User: The target is an eL8/eL30/eS12/Gadd45 ribosomal domain protein from Eubacteriales: MRPDKVLSMIGIAARAGSIASGEFSTEKAVKGGKACLVILAKDASQNTRKHFSDMCGYRHIPLYEYADKKQLGNCIGKECRASMAVTDQNLAGAIVKKLTETEQLNNGGNR

The starting nanobody, numbered sequentially, is: QVQLQESGGGLVQPGGSLRLSCAASGFTISDYDNYWVRQAPEKGLEWVSTIEAGDGNTYYKDSVKGRFTVSRDNAKNTLYLQMNSLKPEDAAQYYCATEDNDGYSSTSYRGQGTQVTVSS

In silico complex, binder last:
């Protein structure tokens, strides 16, 4: 079975200590200037979605929705996770590249 | 059984070079994303470089760009890290690793590491 390329790179980031996950840690990374990318689960609540969209938009931090809470948690060795921040600039860039290449909505990637 | 064996570490002066090797057995190394992480005393793990499955696109931590090169020899089933212009902050135990994530489970295979020491 070929691994999901996005989840694989998130897993690498987690193994290298470059993931802050969960609402509190994600928010802290965003507000503290450490977040280079935020990823939300597609089944995250509307409140969570609006909260991070507003916060990342104000700070010009890339925000993407991908997978579900179970998949995001599992790829970093945790239970369900609605949100996470990638805190390494180069890993964040690699993940964004994967997101735009593998995302079924690549034709809508400028949204 | 999946196995990764690092070699090539050692003592080098600042500005020197080392080439780390990571021999894989039990799987085809190019089928997975491969990466190098390092750990210095009193520090956590730090990502260094990744080479993608298949096409072999590469990514580097900013502090090593231009000095380190990750590569793969598929015929030898071996991952490499060429480290040039070494600095004292590069001294660490270096690990090669492979990420196997199918969307429902996540397994990372990692070798025992090889020590890189940079001293004047």
């Amino acid at each position: 079975m070929r691994p999901d390329k996005v989840l694989s790179m998130i897993g690498i980031a987690a193994r290298a200590g470059s993931i802050a996950s969960g609402e509190f840690s994600t928010e802290k990374a965003v507000k503290g200037g450490k977040a280079c990318l935020v990823i939300l689960a597609k089944d995250a609540s509307q409140n969570t979605r609006k909260h991070f969209s507003d916060m990342c938009g104000y700070r010009h931090i890339p925000l993407y929705e991908y997978a579900d809470k179970k998949q995001l948690g599992n790829c970093i060795g945790k239970e369900c996770r609605a949100s996470m921040a990638v805190t390494d600039q180069n890993l964040a860039g690699a993940i964004v590249k994967k997101l735009t290449e593998t995302e079924q909505l690549n034709n809508g990637g400028n949204r | 059984q999946v196995q990764l064996q690092e070699s090539g570490g050692g003592l080098v002066q600042p500005g020197g070079s080392l080439r780390l090797s990571c021999a894989a057995s039990g799987f085809t190394i190019s089928d997975y994303d491969n990466y190098w992480v390092r750990q210095a005393p009193e520090k956590g793990l730090e990502w260094v470089s990744t080479i993608e499955a298949g096409d072999g696109n590469t990514y580097y931590k900013d502090s090593v760009k231009g000095r380190f090169t990750v590569s793969r020899d598929n015929a030898k089933n071996t991952l490499y890290l060429q480290m040039n212009s070494l600095k004292p902050e590069d001294a660490a135990q270096y690990y090669c690793a492979t990420e196997d994530n199918d969307g429902y489970s996540s397994t990372s295979y990692r070798g025992q590491g090889t020590q890189v020491t940079v001293s004047s």

Where do they meet?

Expert: On a mostly helical surface. Binder Tyr35 and Glu99 lie against target Ile12 and Arg15, CDR3 reaches the target's N-terminus and Asn74, and CDR2 and the framework face target Asn90 to Lys98. All structures and outcomes here are computed predictions, untested by experiment.

User: What happens with E99I and S108K?

Expert: Both original residues touch target Arg15, Glu99 through a salt bridge. The modelled interface deteriorates sharply, leaving no reliable pose. Removing an acid while adding a lysine beside arginine probably creates repulsion.

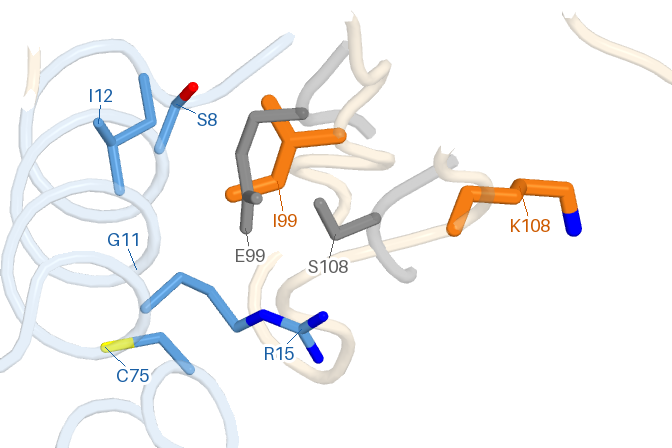
E99I and S108K, old side chains gray and new orange, with target Ser8, Ile12 and Arg15 in blue. Dashes in these pictures mark polar contacts in a single prediction; the description keeps to bonds found in a majority of the models.

User: And T50Y?

Expert: Thr50 in CDR2 grazes target Met9 and Ile12. The replacement is predicted to be very harmful. The binder cannot be placed confidently, perhaps because the ring has no room.

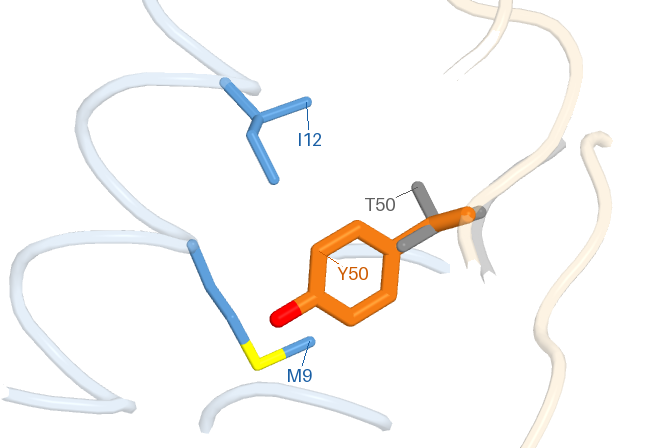
T50Y beside target Met9 and Ile12.

User: What about D100V with S105R?

Expert: In CDR3, Asp100 has no stable contact and Ser105 brushes target Asn74. The modelled interface improves, making this the reference, the best design so far, on which steps build. Neither new residue holds the target, but binder Tyr104 gains target Gln71, while binder Asn101 loses target Asp4 and Cys75. The benefit may come indirectly, through loop shape.

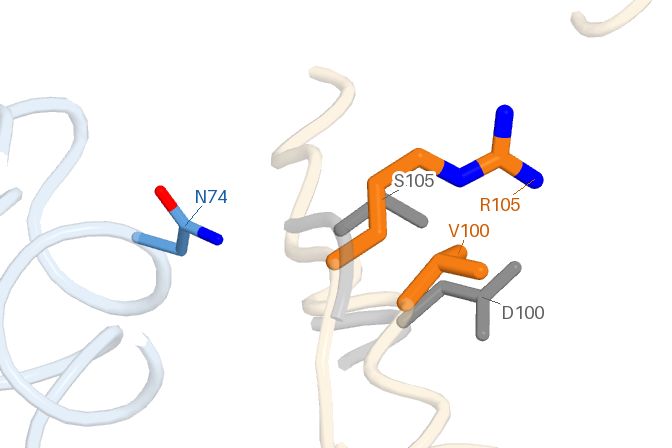
D100V and S105R with target Asn74.

User: Y32L and T107K?

Expert: Tyr32 in CDR1 lacks a steady partner, and Thr107 in CDR3 just reaches target Arg15. The pair is predicted to be helpful and joins the reference. Neither new side chain makes a lasting contact, yet binder Val100 now meets target Pro3, and binder Asn101 forms backbone hydrogen bonds with target Asp4 and Ser8. Some contacts go, including binder Asp33's bond to target Ser8, but CDR3 may sit better.

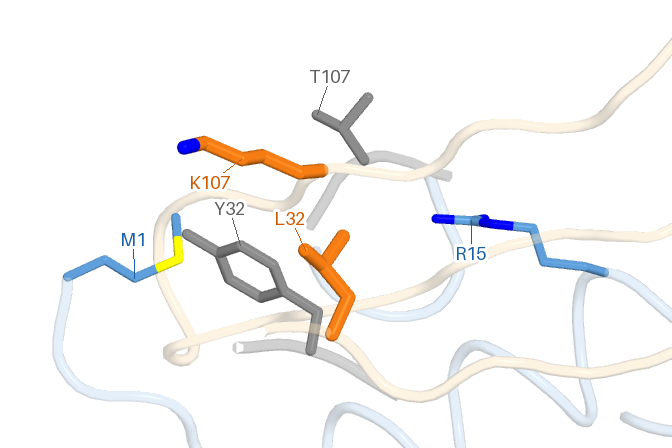
Y32L and T107K with target Met1 and Arg15.

User: How do Y59F and S108K fare?

Expert: Tyr59 in CDR2 rests on target Met9 and Ala94, while Ser108 hydrogen-bonds to target Arg15. The modelled interface deteriorates greatly, with no dependable pose. Both steps containing Lys108 end this way, which casts suspicion on its charge without isolating it.

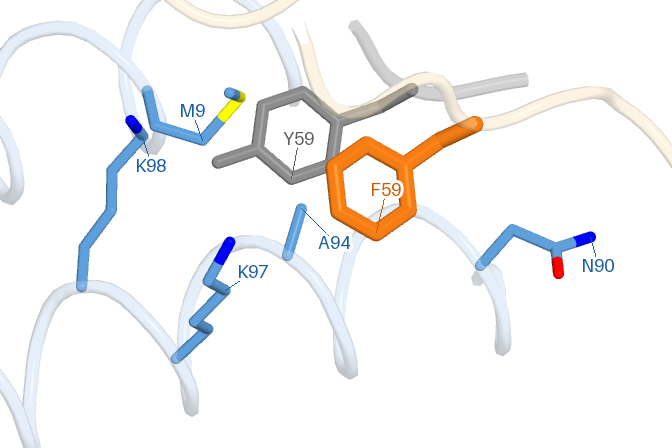
Y59F among target Met9, Ala94 and Lys98.

User: G103L with Y104W?

Expert: In CDR3, Gly103 skims target Leu7, Gln71 and Asn74, and Tyr104's backbone bonds to that asparagine. This step is predicted to be strongly harmful. Leu103 finds no steady partner, Trp104 loses the bond, and contacts shift as far away as the framework. The added bulk may displace the binder.

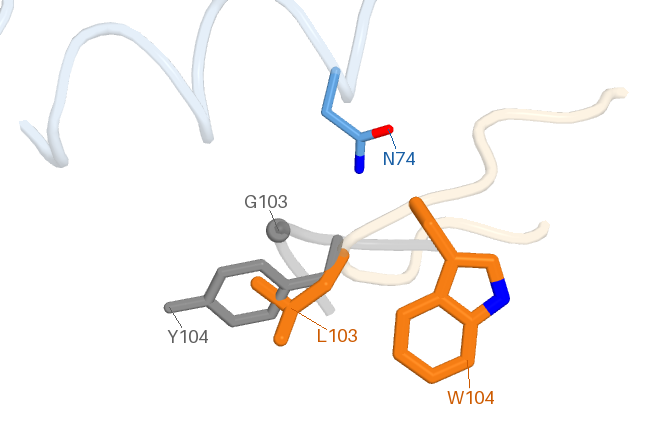
G103L and Y104W near target Asn74, with the old binder laid onto the new pose.

User: N101R and Y104G?

Expert: Asn101 hydrogen-bonds to target Asp4, Ser8 and Asn74 and lies against Leu7 and Cys75; binder Tyr104 also bonds to target Asn74. The modelled interface deteriorates severely, and no convincing pose remains. Arginine may not fit asparagine's niche, and glycine may loosen the loop.

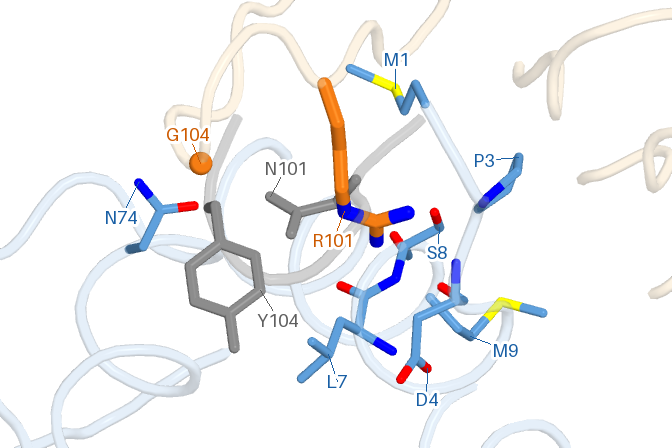
N101R and Y104G laid onto the earlier pose, with target Asp4, Leu7, Ser8 and Asn74.

User: What do S30D and D31E do?

Expert: Neither CDR1 residue steadily touches the target. The pair is predicted to be harmful. The new residues make no stable contact either, so contacts do not explain the result.

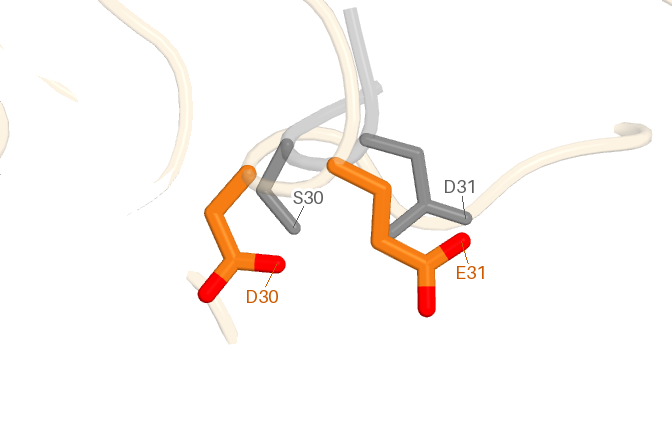
S30D and D31E, with no target residue close enough to draw.

User: D102E with R105E?

Expert: In CDR3, Asp102 rests on target Met1, and Arg105 grazes target Met1 and Asn74. Here the modelled interface deteriorates badly. Glu102 moves to target Pro3, Glu105 has no steady partner, and binder Asp62 loses its hydrogen bonds to target Asn90. The longer acid or the charge reversal may shift the loop.

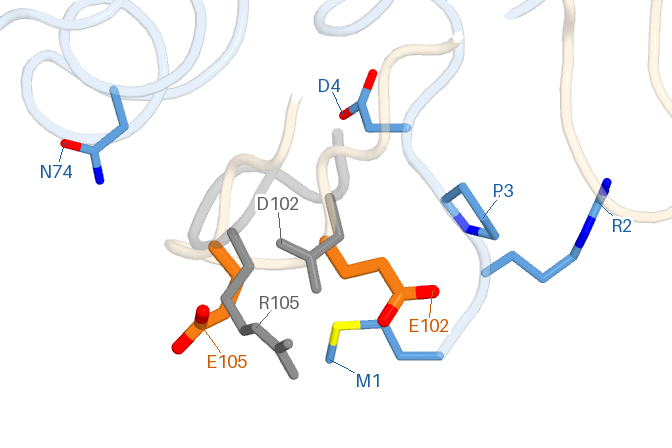
D102E and R105E with target Met1, Pro3 and Asn74.

User: And D102S alone?

Expert: This removes the acid lying against target Met1, and is predicted to be very harmful. Serine keeps that contact, but binder Val100 loses target Pro3, binder Asn101 loses its bond to target Asn74, and binder Tyr104 gains target Asp68, Lys70 and Gln71. Aspartate probably helps position the loop.

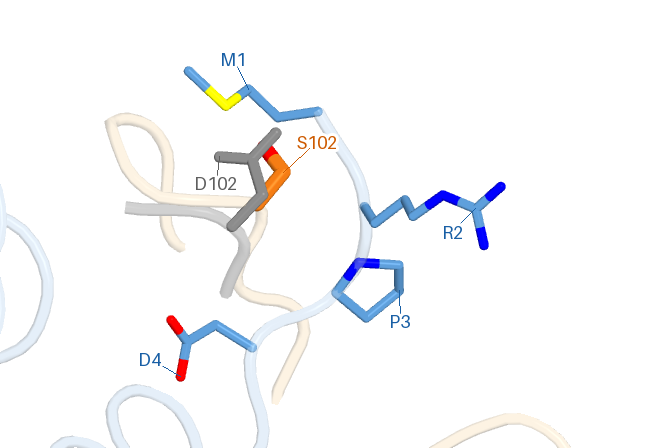
D102S beside target Met1, Arg2, Pro3 and Asp4.

User: A53E and Y104E?

Expert: Ala53 in CDR2 brushes target Lys5, and Tyr104 has its backbone bond to target Asn74. The step is predicted to be harmless but brings no gain, so the reference stays. Glu53 forms a salt bridge with target Lys5 while Glu104 loses the bond, and the effects may cancel.

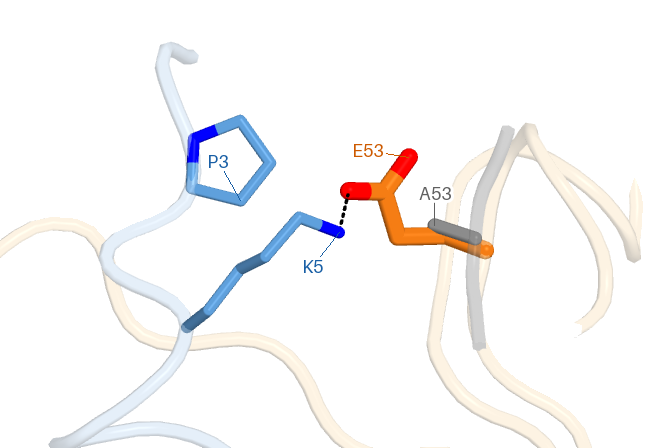
A53E near target Pro3 and Lys5.

User: What about E99I with Y104N?

Expert: Glu99 lies along target Ser8, Gly11 and Ile12 and pairs with Arg15; binder Tyr104 bonds to target Asn74. The modelled interface deteriorates. Asn104 keeps the backbone bond, and Ile99 sits against target Gly11, Ile12 and Arg15, so the missing salt bridge is the likelier cause, though it is not isolated.

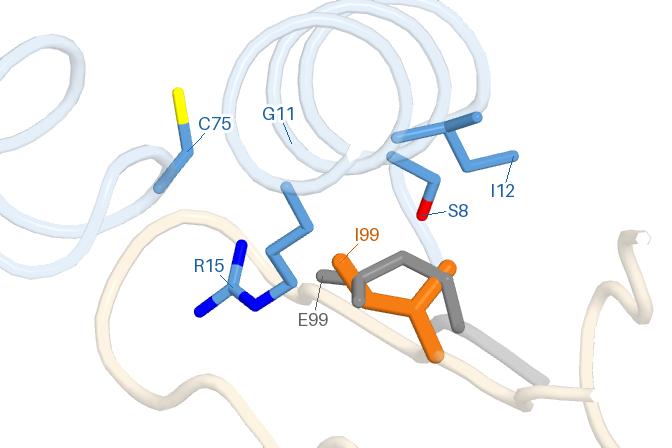
E99I with target Ser8, Gly11, Ile12 and Arg15.

User: Y35M and S106D?

Expert: Tyr35 in CDR1 covers target Ile12 and Arg15, and Ser106 in CDR3 lightly touches that arginine. The pair is predicted to be highly harmful, giving no trustworthy pose. Losing the ring may remove important packing, though the new acid could also be responsible.

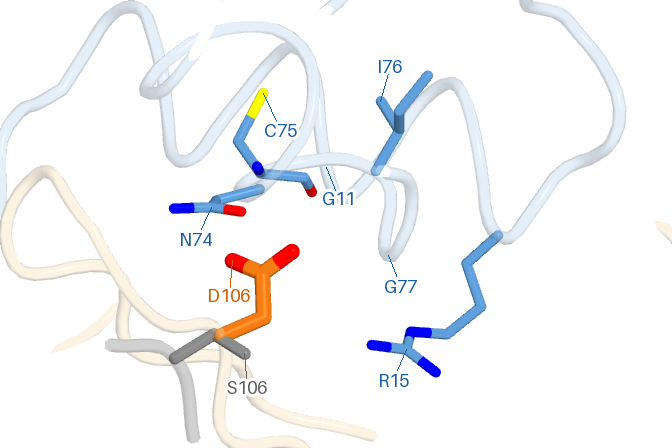
S106D near target Arg15, Asn74 and Cys75.

User: V100M?

Expert: Val100 leans on target Pro3. The modelled interface is essentially unchanged, and valine stays. Methionine reaches target Met1 as well, but extra contact with a probably flexible chain end may be worth little.

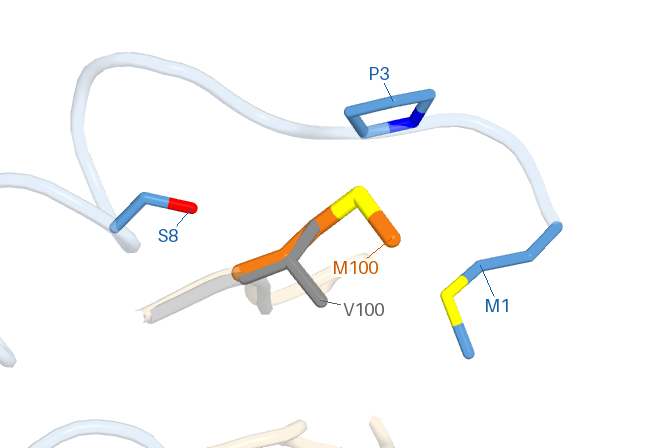
V100M with target Met1, Pro3 and Ser8.

User: D33F?

Expert: In the reference, Asp33 of CDR1 only skims target Ser8 and Ile12. The modelled interface improves, and the replacement is kept. Phe33 lies across target Lys5, Ser8, Met9 and Ile12, while binder Tyr59 trades target Met9 for a hydrogen bond to Lys98. A ring probably suits this largely nonpolar helix face better than a short acid.

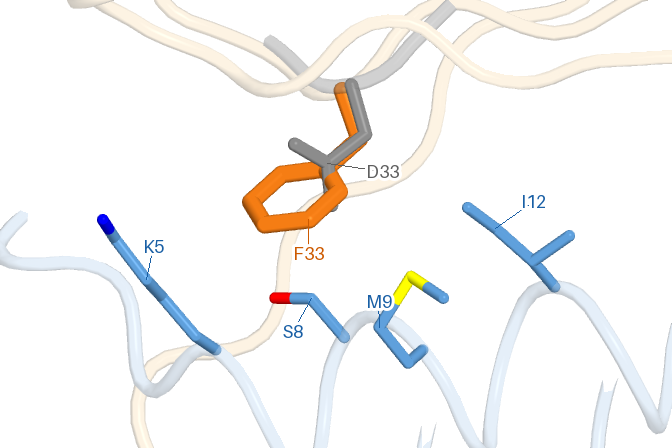
D33F with target Lys5, Ser8, Met9 and Ile12.

User: How does S108E do?

Expert: Ser108 hydrogen-bonds to target Arg15. Glutamate is predicted to be harmful. It touches the arginine without a salt bridge, and binder Glu99 loses its packing there. Since the lysine variants also fare poorly, small size may matter more here than charge.

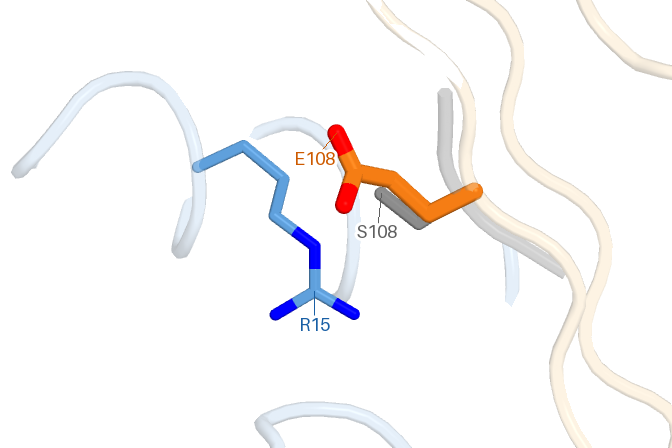
S108E beside target Arg15.

User: E52I and D55I?

Expert: In CDR2, Glu52 forms salt bridges with target Lys5 and Lys98, and Asp55 grazes target Lys5. The modelled interface deteriorates sharply. Ile52 hardly reaches either lysine and Ile55 has no stable contact, so lost charge pairing is the likely reason.

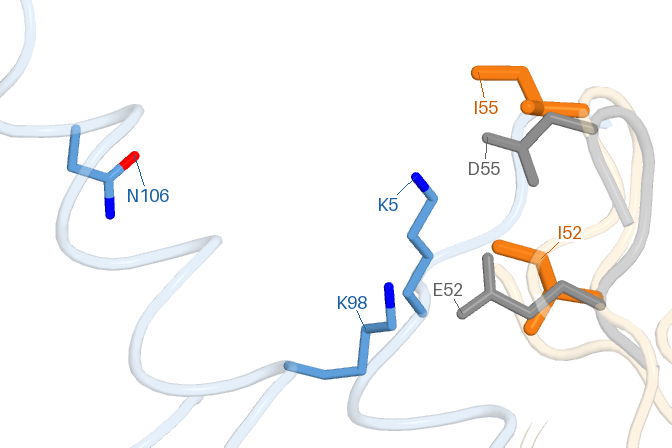
E52I and D55I with target Lys5 and Lys98.

User: Which design comes out best overall?

Expert: The one carrying Y32L, D33F, D100V, S105R and T107K, with a confidently modelled interface far better than the start: QVQLQESGGGLVQPGGSLRLSCAASGFTISDLFNYWVRQAPEKGLEWVSTIEAGDGNTYYKDSVKGRFTVSRDNAKNTLYLQMNSLKPEDAAQYYCATEVNDGYRSKSYRGQGTQVTVSS

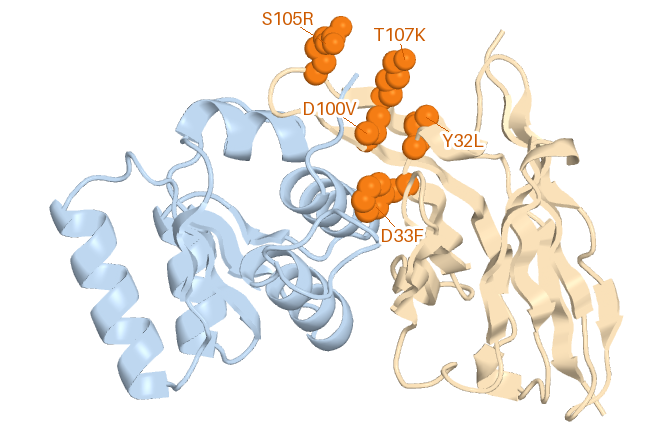
The final complex, target pale blue and binder pale orange, with side chains that differ from the start as orange spheres.

User: So what does this target want from a binder?

Expert: The predictions favor aromatic rings at binder positions 33 and 35 over the helix around target Ile12, flanked by acids: binder Glu52 for target Lys5 and Lys98, and binder Glu99 for target Arg15. In CDR3 they favor compact polar residues: Asn101 for hydrogen bonds, Asp102 apparently for loop position, and Ser108 beside the target arginine. Binder Trp47, Tyr59 and Asp62 add packing and hydrogen bonds along target Asn90 to Lys98. Among these, single replacements directly support only Phe33, Asp102 and Ser108.

The predictions disfavor a large ring at binder position 50, long charged side chains at 108, added bulk at 103 and 104 together, and hydrophobic residues in place of the salt-bridging acids.